Biochemist: The target is arsenate reductase 2.2 from a flowering plant, and the site is a patch of helices and loops that mixes charged and nonpolar side chains.

The target sequence is: MARGVSYVSAAQLVPMLRDPRIAVVDVRDEERIYDAHIAGSHHYASDSFGERLPELAQATKGKETLVFHCALSKVRGPSCAQMYLDYLSEADEDSDVKNIMVLERGFNGWELSGRPVCRCKDAPCKGVCS

The starting minibinder, 91 residues long, is: SKDEYFYRMVFYQVLDDQLILFDPLDEEIQDAYIEIFFREGMPEFEKLKKKGLSRKEFKKELRKYGRAIDKELYKIAKKEYKKKKKKKKKQ

Computed backbone of the complex, before any changes:
């Protein structure tokens, strides 16, 4: 069971993305449509996030770490991460999740630092972008 | 309740619509804006929650409010940012 929400830098997240037990959850709303994203990330827009918690849990079965982010990870990202932690604590289902994290400075910080982005229009993103 | 959660997330979304215009690396002005938005926006948020609006109408009205006040809140945040920058140089 996750102990609480922690933070991870973009530099730390890059090598983590090679681990198939890591999932990235993008809670941006309209930005996801118009902007790039982190390859392989799951999109769960913040304005409907609370109603889609069971869906997210199913989509990330087997994942041990979920990394949440919004544009800057100041409000939407941390709020959704905490909500998911609370959901797991209250749910009857067993979960493999051991860590719930937030990407520092969000997608905008990730992109500004020159880290790789994906611009595919697939839903969900298949993670094979360059 | 589900309605209270929805209202809170819309408030956050309106705030974040303003924040994405700031430099991602300049966390001090971002934090200043967040503080100001919570302080100045809370009365309108509470007022709208009491109107019996549909979820769609609540989202529309709060977004309208956010657009109406964003320039003033930005000016306040920029002033607070400059104050904090001056303190750092003195240290």
């Amino acid at each position: 069971m996750a102990r609480g929400v922690s933070y991870v830098s973009a530099a730390q997240l890059v090598p983590m993305l090679r681990d198939p037990r890591i999932a990235v959850v993008d809670v941006r709303d309209e930005e996801r449509i118009y902007d790039a994203h982190i390859a392989g990330s799951h999109h769960y827009a913040s304005d409907s996030f609370g109603e889609r918690l069971p869906e997210l849990a199913q989509a990330t079965k087997g994942k041990e770490t979920l990394v949440f982010h919004c544009a800057l990870s100041k409000v939407r990202g941390p709020s959704c991460a905490q909500m998911y932690l609370d959901y797991l604590s209250e749910a009857d289902e067993d979960s493999d999740v051991k860590n719930i994290m937030v990407l520092e400075r969000g997608f905008n910080g990730w992109e500004l630092s020159g880290r790789p982005v994906c611009r595919c229009k697939d839903a969900p993103c298949k993670g094979v972008c360059s | 309740s589900k309605d209270e959660y929805f209202y809170r997330m819309v408030f956050y979304q309106v705030l974040d619509d303003q924040l994405i215009l700031f430099d991602p690396l300049d966390e001090e002005i971002q934090d200043a804006y967040i503080e100001i938005f919570f302080r100045e926006g809370m009365p309108e948020f509470e007022k709208l929650k009491k109107k019996g609006l549909s979820r769609k109408e609540f989202k529309k009205e709060l977004r309208k409010y956010g657009r109406a006040i964003d320039k003033e809140l930005y000016k306040i945040a920029k002033k607070e940012y400059k104050k904090k920058k001056k303190k750092k140089k003195k240290q």

Structural biologist: All the structures and binding outcomes here are computed, and none has been measured.

Biochemist: The first round swaps Y5->L and E27->A in the binder. Y5, in helix 1, touches target G50 and M83 and hydrogen-bonds to the G50 backbone. E27, in helix 2, meets target K74 and forms a salt bridge with R105. What does this do to binding?

Structural biologist: It is predicted to impair binding severely, leaving no reliable placement on the target. Losing polar links on both helices may be responsible, but the swaps can't be separated.

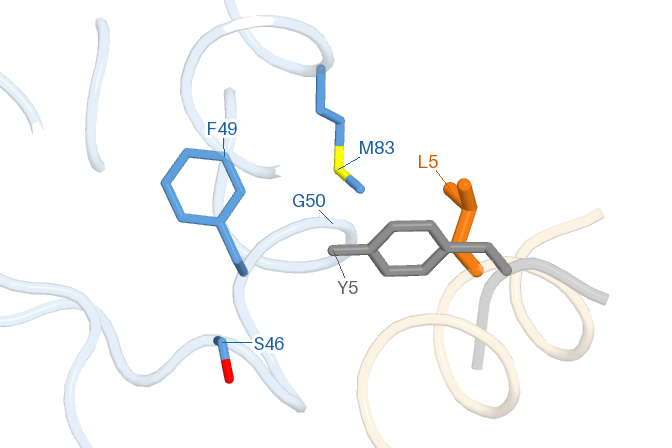
Binder swap Y5->L, with the old side chain gray, the new one orange, and target S46, F49, G50 and M83 blue. Dashes in these pictures mark polar contacts in a single prediction; the discussion ignores those that don't recur across predictions.

Biochemist: Suppose helix 1 carries D16->G and I20->S. D16 lies against target V75 and R76, with a salt bridge to R76 and a hydrogen bond to its backbone. I20 grazes target A71, L72 and N108. Is this a poorer binder?

Structural biologist: Yes, a poorer one in the prediction, and its position is uncertain. Glycine can't replace the aspartate's bonds and may also loosen the helix.

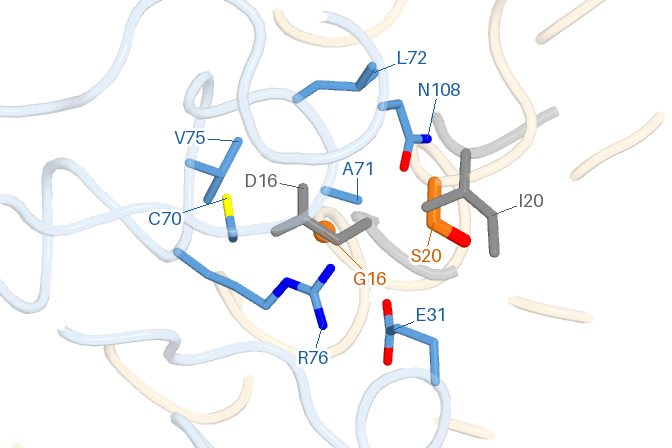
D16->G and I20->S beside target A71, L72, V75 and R76.

Biochemist: Assume L15->E and D16->S are introduced. Both old residues touch target V75, and D16 also holds R76. Is binding predicted to drop?

Structural biologist: Yes, sharply, and no dependable complex emerges. The pair probably puts a charge against nonpolar valine while removing one that suits the arginine.

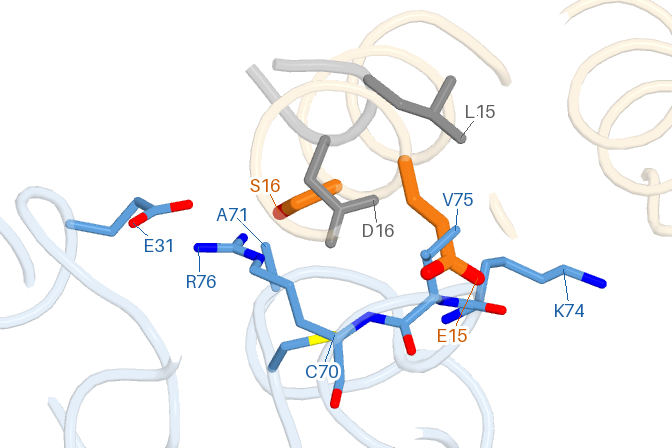
L15->E and D16->S, overlaid on the earlier pose, near target V75 and R76.

Biochemist: How does F6->E with D16->H stack up against the running best? F6, in helix 1, brushes target D47, while D16 pairs with target R76.

Structural biologist: Far behind on predicted binding, with no clear docking. Glutamate may repel target D47, and histidine lacks the negative charge that complements R76.

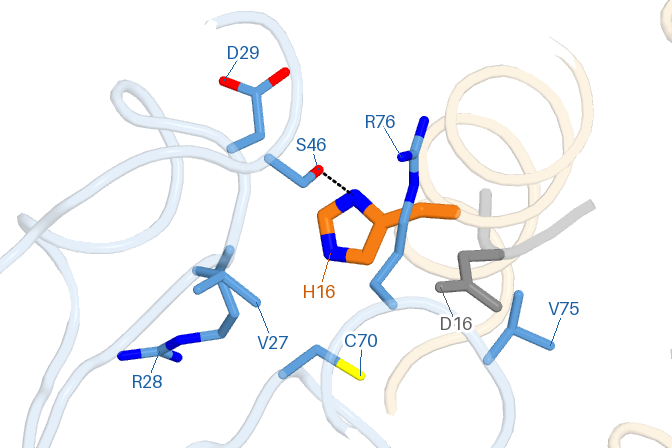
D16->H among target D29, S46, V75 and R76.

Biochemist: In helix 1, L19 lightly touches target L72, K74 and V75, and I20 skims target A71, L72 and N108. Explain what L19->V with I20->T does.

Structural biologist: It impairs modelled binding, and the new contacts are uncertain. Both replacements are shorter and branch near the backbone, so they may reach less far and support the helix poorly.

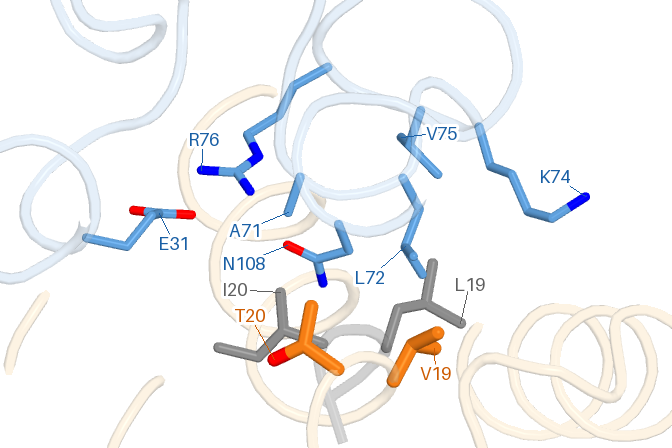
L19->V and I20->T near target A71, L72, K74 and V75.

Biochemist: Suppose the swaps are Y5->I and Q13->A. Y5 contacts target G50 and M83, and Q13, also in helix 1, hydrogen-bonds to target D29. Does the binder become poorer?

Structural biologist: No, it is predicted to be better, and becomes the running best. I5 keeps the contact with target M83, A13 just reaches target D29 and R76, and binder M9 gains target C80. Smaller side chains may let the helix settle closer, though neither swap can be credited alone.

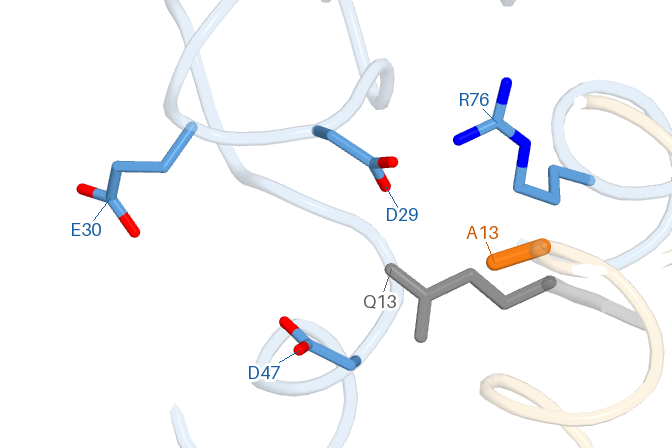
Q13->A beside target D29, E30, D47 and R76.

Biochemist: With those kept, assume M42->E and K51->L are added in helix 2, where neither old residue has a lasting target contact. Is binding expected to drop?

Structural biologist: Yes, steeply, and the binder finds no settled position. The contacts don't explain this loss.

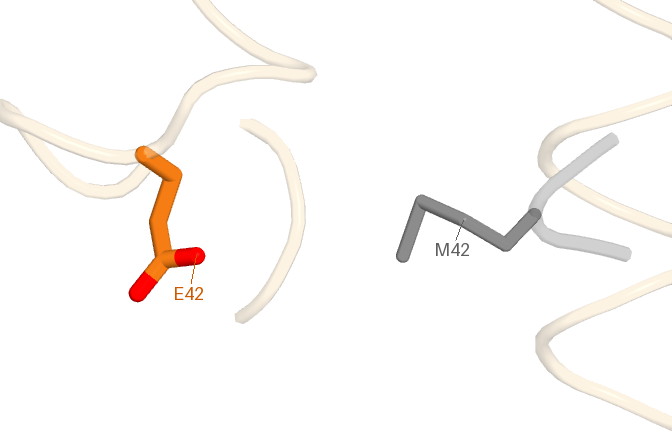
M42->E, overlaid on the earlier pose, with no target residue close enough to draw.

Biochemist: R8 in helix 1 grazes target M83, and Q30 in helix 2 grazes target L72 and K74. How does R8->W with Q30->Y compare with the running best?

Structural biologist: It is computed to fall far behind, without a trustworthy arrangement. Perhaps these edges of the interface can't accommodate bulky rings.

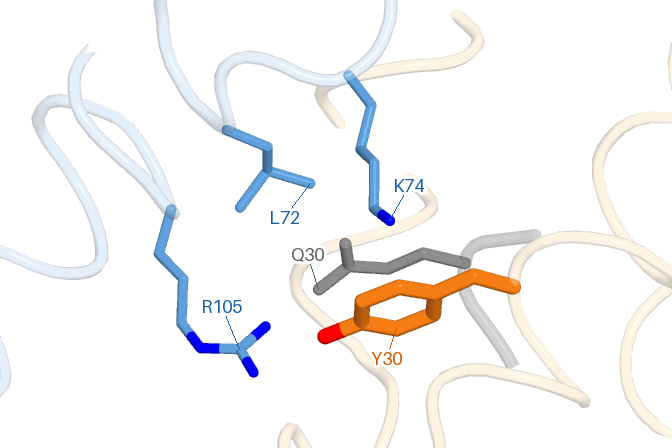
Q30->Y near target L72, K74 and R105.

Biochemist: Take D16->M, I20->A, D31->E and K59->A. D16, D31 in helix 2 and K59 in helix 3 form salt bridges with target R76, K74 and D47, respectively. I20 skims target A71, L72 and N108. What happens to binding?

Structural biologist: Predicted binding is greatly impaired, and the placement is unresolved. Removing the charges facing target R76 and D47 is a plausible cause.

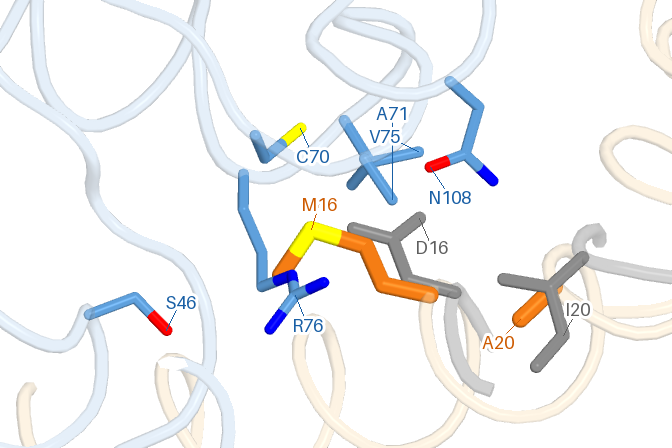
D16->M and I20->A, overlaid on the earlier pose, near target A71, V75, R76 and N108.

Biochemist: Suppose F6->Y, A13->G, L25->N and K51->L come together. F6 rests on target D47, A13 brushes target D29 and R76, loop residue L25 meets target L112, and K51 has no steady partner. Is that a poorer binder?

Structural biologist: Yes, much poorer by prediction, with no reliable contacts to inspect. Glycine may weaken helix 1, but any of the swaps could contribute.

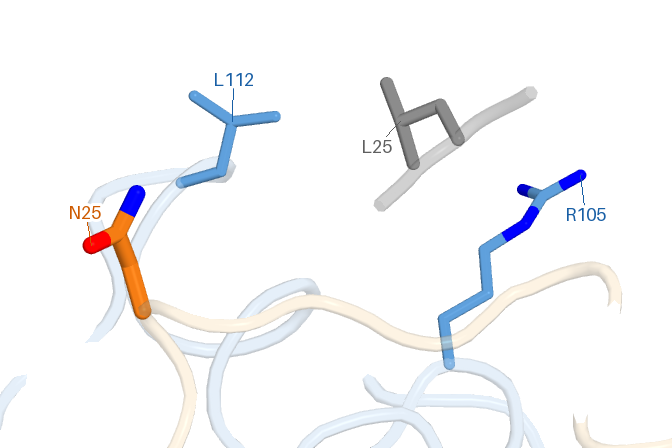
L25->N, overlaid on the earlier pose, beside target R105 and L112.

Biochemist: Assume L19->W and P24->Y. L19 now sits against target L72, and P24, in the loop, against target L112. Is binding predicted to fall?

Structural biologist: Yes, a long way, and the complex is poorly defined. The large rings may crowd the surface, or losing proline may reshape the loop.

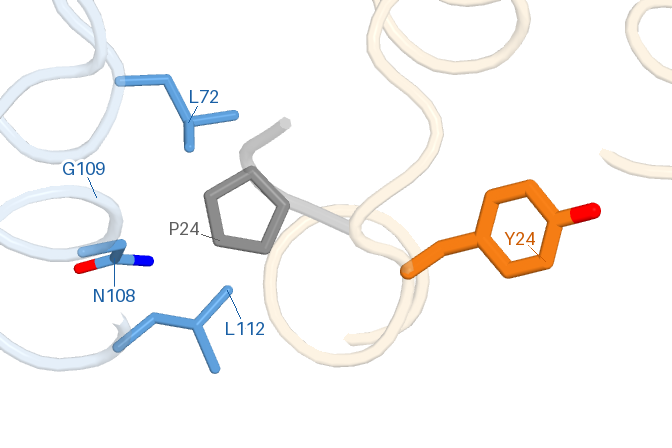
P24->Y, overlaid on the earlier pose, near target L72, N108, G109 and L112.

Biochemist: How does I20->E with K89->G stack up? I20 still only skims target A71, L72 and N108, and K89, late in helix 3, makes no lasting contact.

Structural biologist: Ahead on predicted binding, so both swaps join the running best. E20 forms a salt bridge with target R32, hydrogen-bonds to N108, and lies against A71 and L72. G89 engages nothing, so glutamate is the likelier contributor. It offers a reach and charge that serine, threonine and alanine lack.

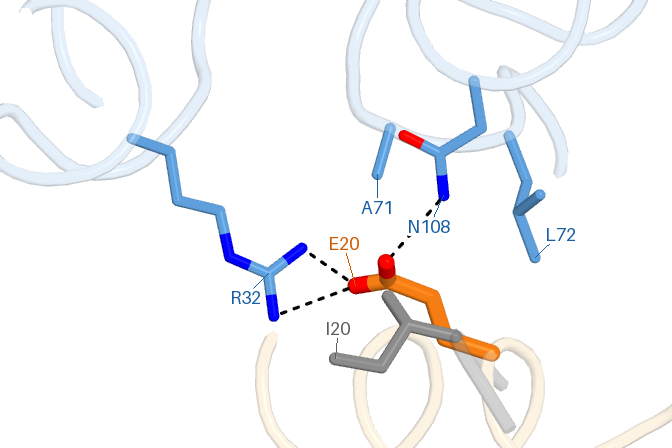
I20->E among target R32, A71, L72 and N108.

Biochemist: Explain the effect of K2->L and L21->K in helix 1, with F22->L and L25->N in the loop. None of the old residues holds a steady target contact in the running best.

Structural biologist: Together they enhance computed binding, and all are carried forward. L2 rests on target G50 and E51, and N25 hydrogen-bonds to target R105, while K21 and L22 stay unengaged. Binder A13 settles against target R76, and binder E27 loses its bridge to R105. The added contacts near both ends of helix 1 probably outweigh that loss.

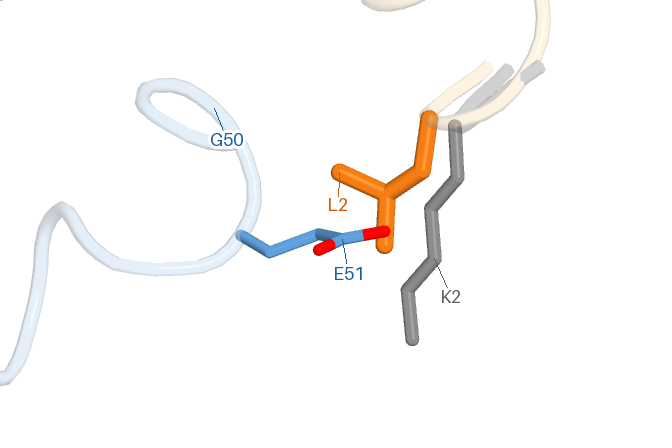
K2->L beside target G50 and E51.

Biochemist: Suppose I5->F, D16->A, Q30->F and K59->E are present. I5 touches target M83 and Q30 target K74, while D16 and K59 pair with target R76 and D47. Is the binder poorer?

Structural biologist: Yes, it is predicted to be far poorer, with no convincing docking. Alanine gives up a salt bridge and glutamate would face an acid, which may matter alongside the added bulk.

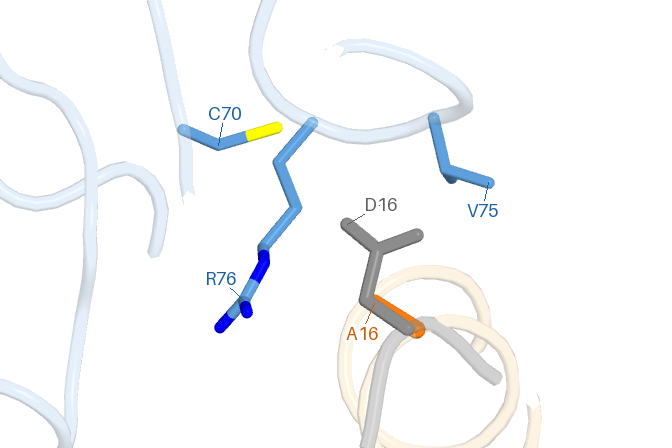
D16->A near target C70, V75 and R76.

Biochemist: Assume A13->R and R55->E. A13 lies against target R76, and R55, in helix 3, forms a salt bridge with target E51. Is binding expected to drop?

Structural biologist: Yes, heavily. R13 gains bridges to target D29 and D47, but sits near the like charge of R76. E55 has no steady partner, and binder R63 loses its bridge to target D29. The repulsion and lost helix 3 links seem to cost more than the new bridges bring.

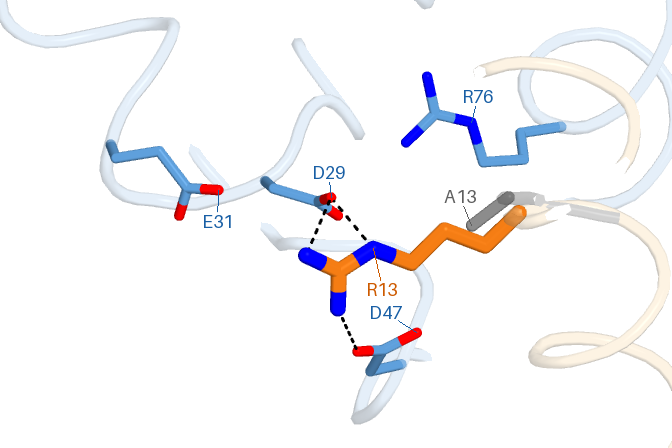
A13->R among target D29, E31, D47 and R76.

Biochemist: Consider I5->K, D17->G, N25->H and I34->W. I5 touches target M83, and D17 in helix 1 pairs with target R32. N25 hydrogen-bonds to target R105, and I34 in helix 2 meets target V75. Where does this variant stand?

Structural biologist: Far behind the running best in the prediction, with its position in doubt. Charge and bulk at nonpolar contacts could each hurt, as could losing the aspartate's salt bridge.

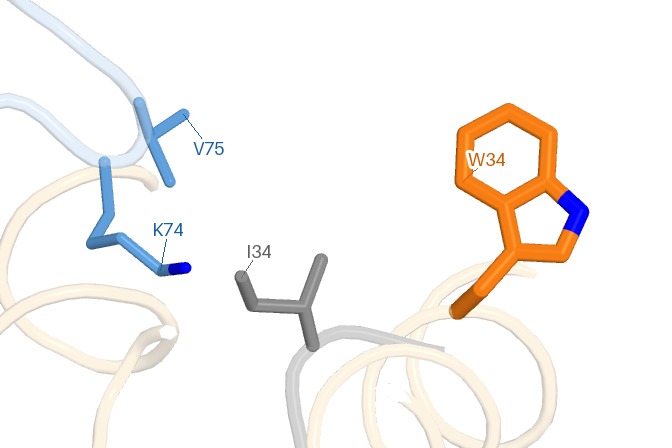
I34->W, overlaid on the earlier pose, beside target K74 and V75.

Biochemist: What do K51->L in helix 2 and Y74->E in helix 3 do to binding? Neither binder residue consistently touches the target.

Structural biologist: They badly impair predicted binding and leave no secure placement, which the contacts can't explain. Every variant with K51->L fares badly, perhaps through the binder's own fold, but that swap never appears alone.

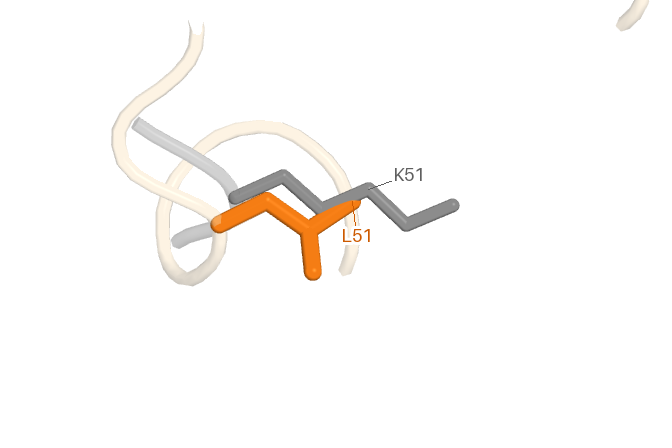
K51->L, overlaid on the earlier pose, with no target residue within drawing range.

Biochemist: Suppose L2->M comes with D16->T. L2 rests on target G50 and E51, and D16 holds target V75 and R76. Does that make a poorer binder?

Structural biologist: Yes, a much poorer one as modelled, with no clear fit. Every variant lacking D16 loses ground, which points to its carboxylate, although other swaps always accompany its removal.

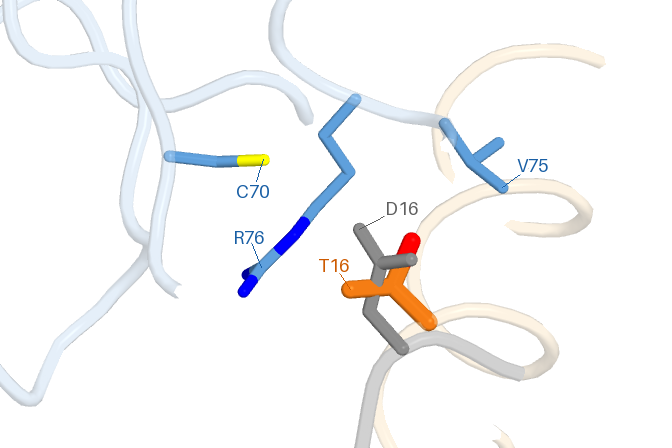
D16->T beside target C70, V75 and R76.

Biochemist: How does K78->R with K90->N compare with the running best? Both lysines are in helix 3, without lasting target contacts.

Structural biologist: Roughly level in predicted binding, so neither swap is kept. The new residues don't engage the target either, which probably explains it.

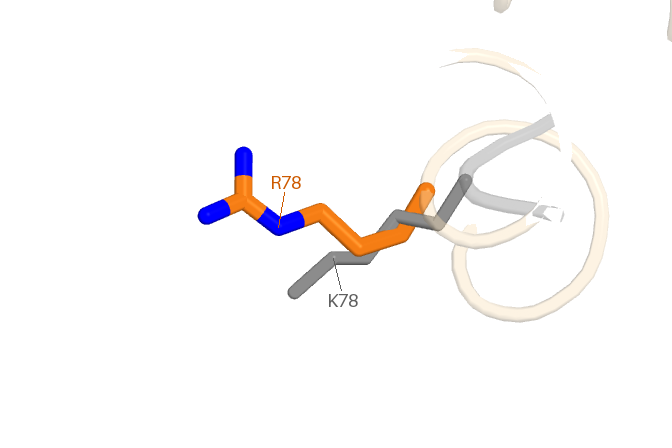
K78->R, with no target residue near enough to show.

Biochemist: Which design is best overall?

Structural biologist: The one carrying K2->L, Y5->I, Q13->A, I20->E, L21->K, F22->L, L25->N and K89->G. It is predicted to bind far better than the start, with a confidently modelled interface.

Its sequence is: SLDEIFYRMVFYAVLDDQLEKLDPNDEEIQDAYIEIFFREGMPEFEKLKKKGLSRKEFKKELRKYGRAIDKELYKIAKKEYKKKKKKKGKQ

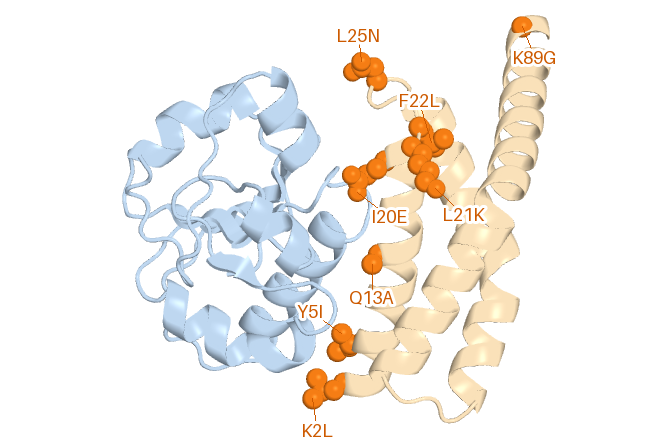
The whole final complex, with the target pale blue, the binder pale orange, and side chains that differ from the start as orange spheres.

Biochemist: So what does this target want from a binder?

Structural biologist: The predictions favor an interface carried mainly by helix 1. Its largely nonpolar stretch sets L2 on target G50 and E51, I5 on M83, F6 on D47, M9 on S46, S79 and C80, and Y12 and L15 on V75, with a small A13 beside R76. Acids follow: binder D16 for target R76, D17 for R32, and E20 for R32 and N108.

Around that helix, they favor binder N25 as a hydrogen-bond partner for target R105, E27 and D31 as acids for target K74, and nonpolar I34 on target V75. On helix 3, basic R55, K59 and R63 complement target E51, D47 and D29.

Because the swaps come in groups, the lessons for single positions are inferences. Still, the predictions argue against replacing binder D16, reversing the paired charges on helix 3, putting glycine in helix 1, placing a positive charge beside target R76, and adding large rings at the rim of the interface.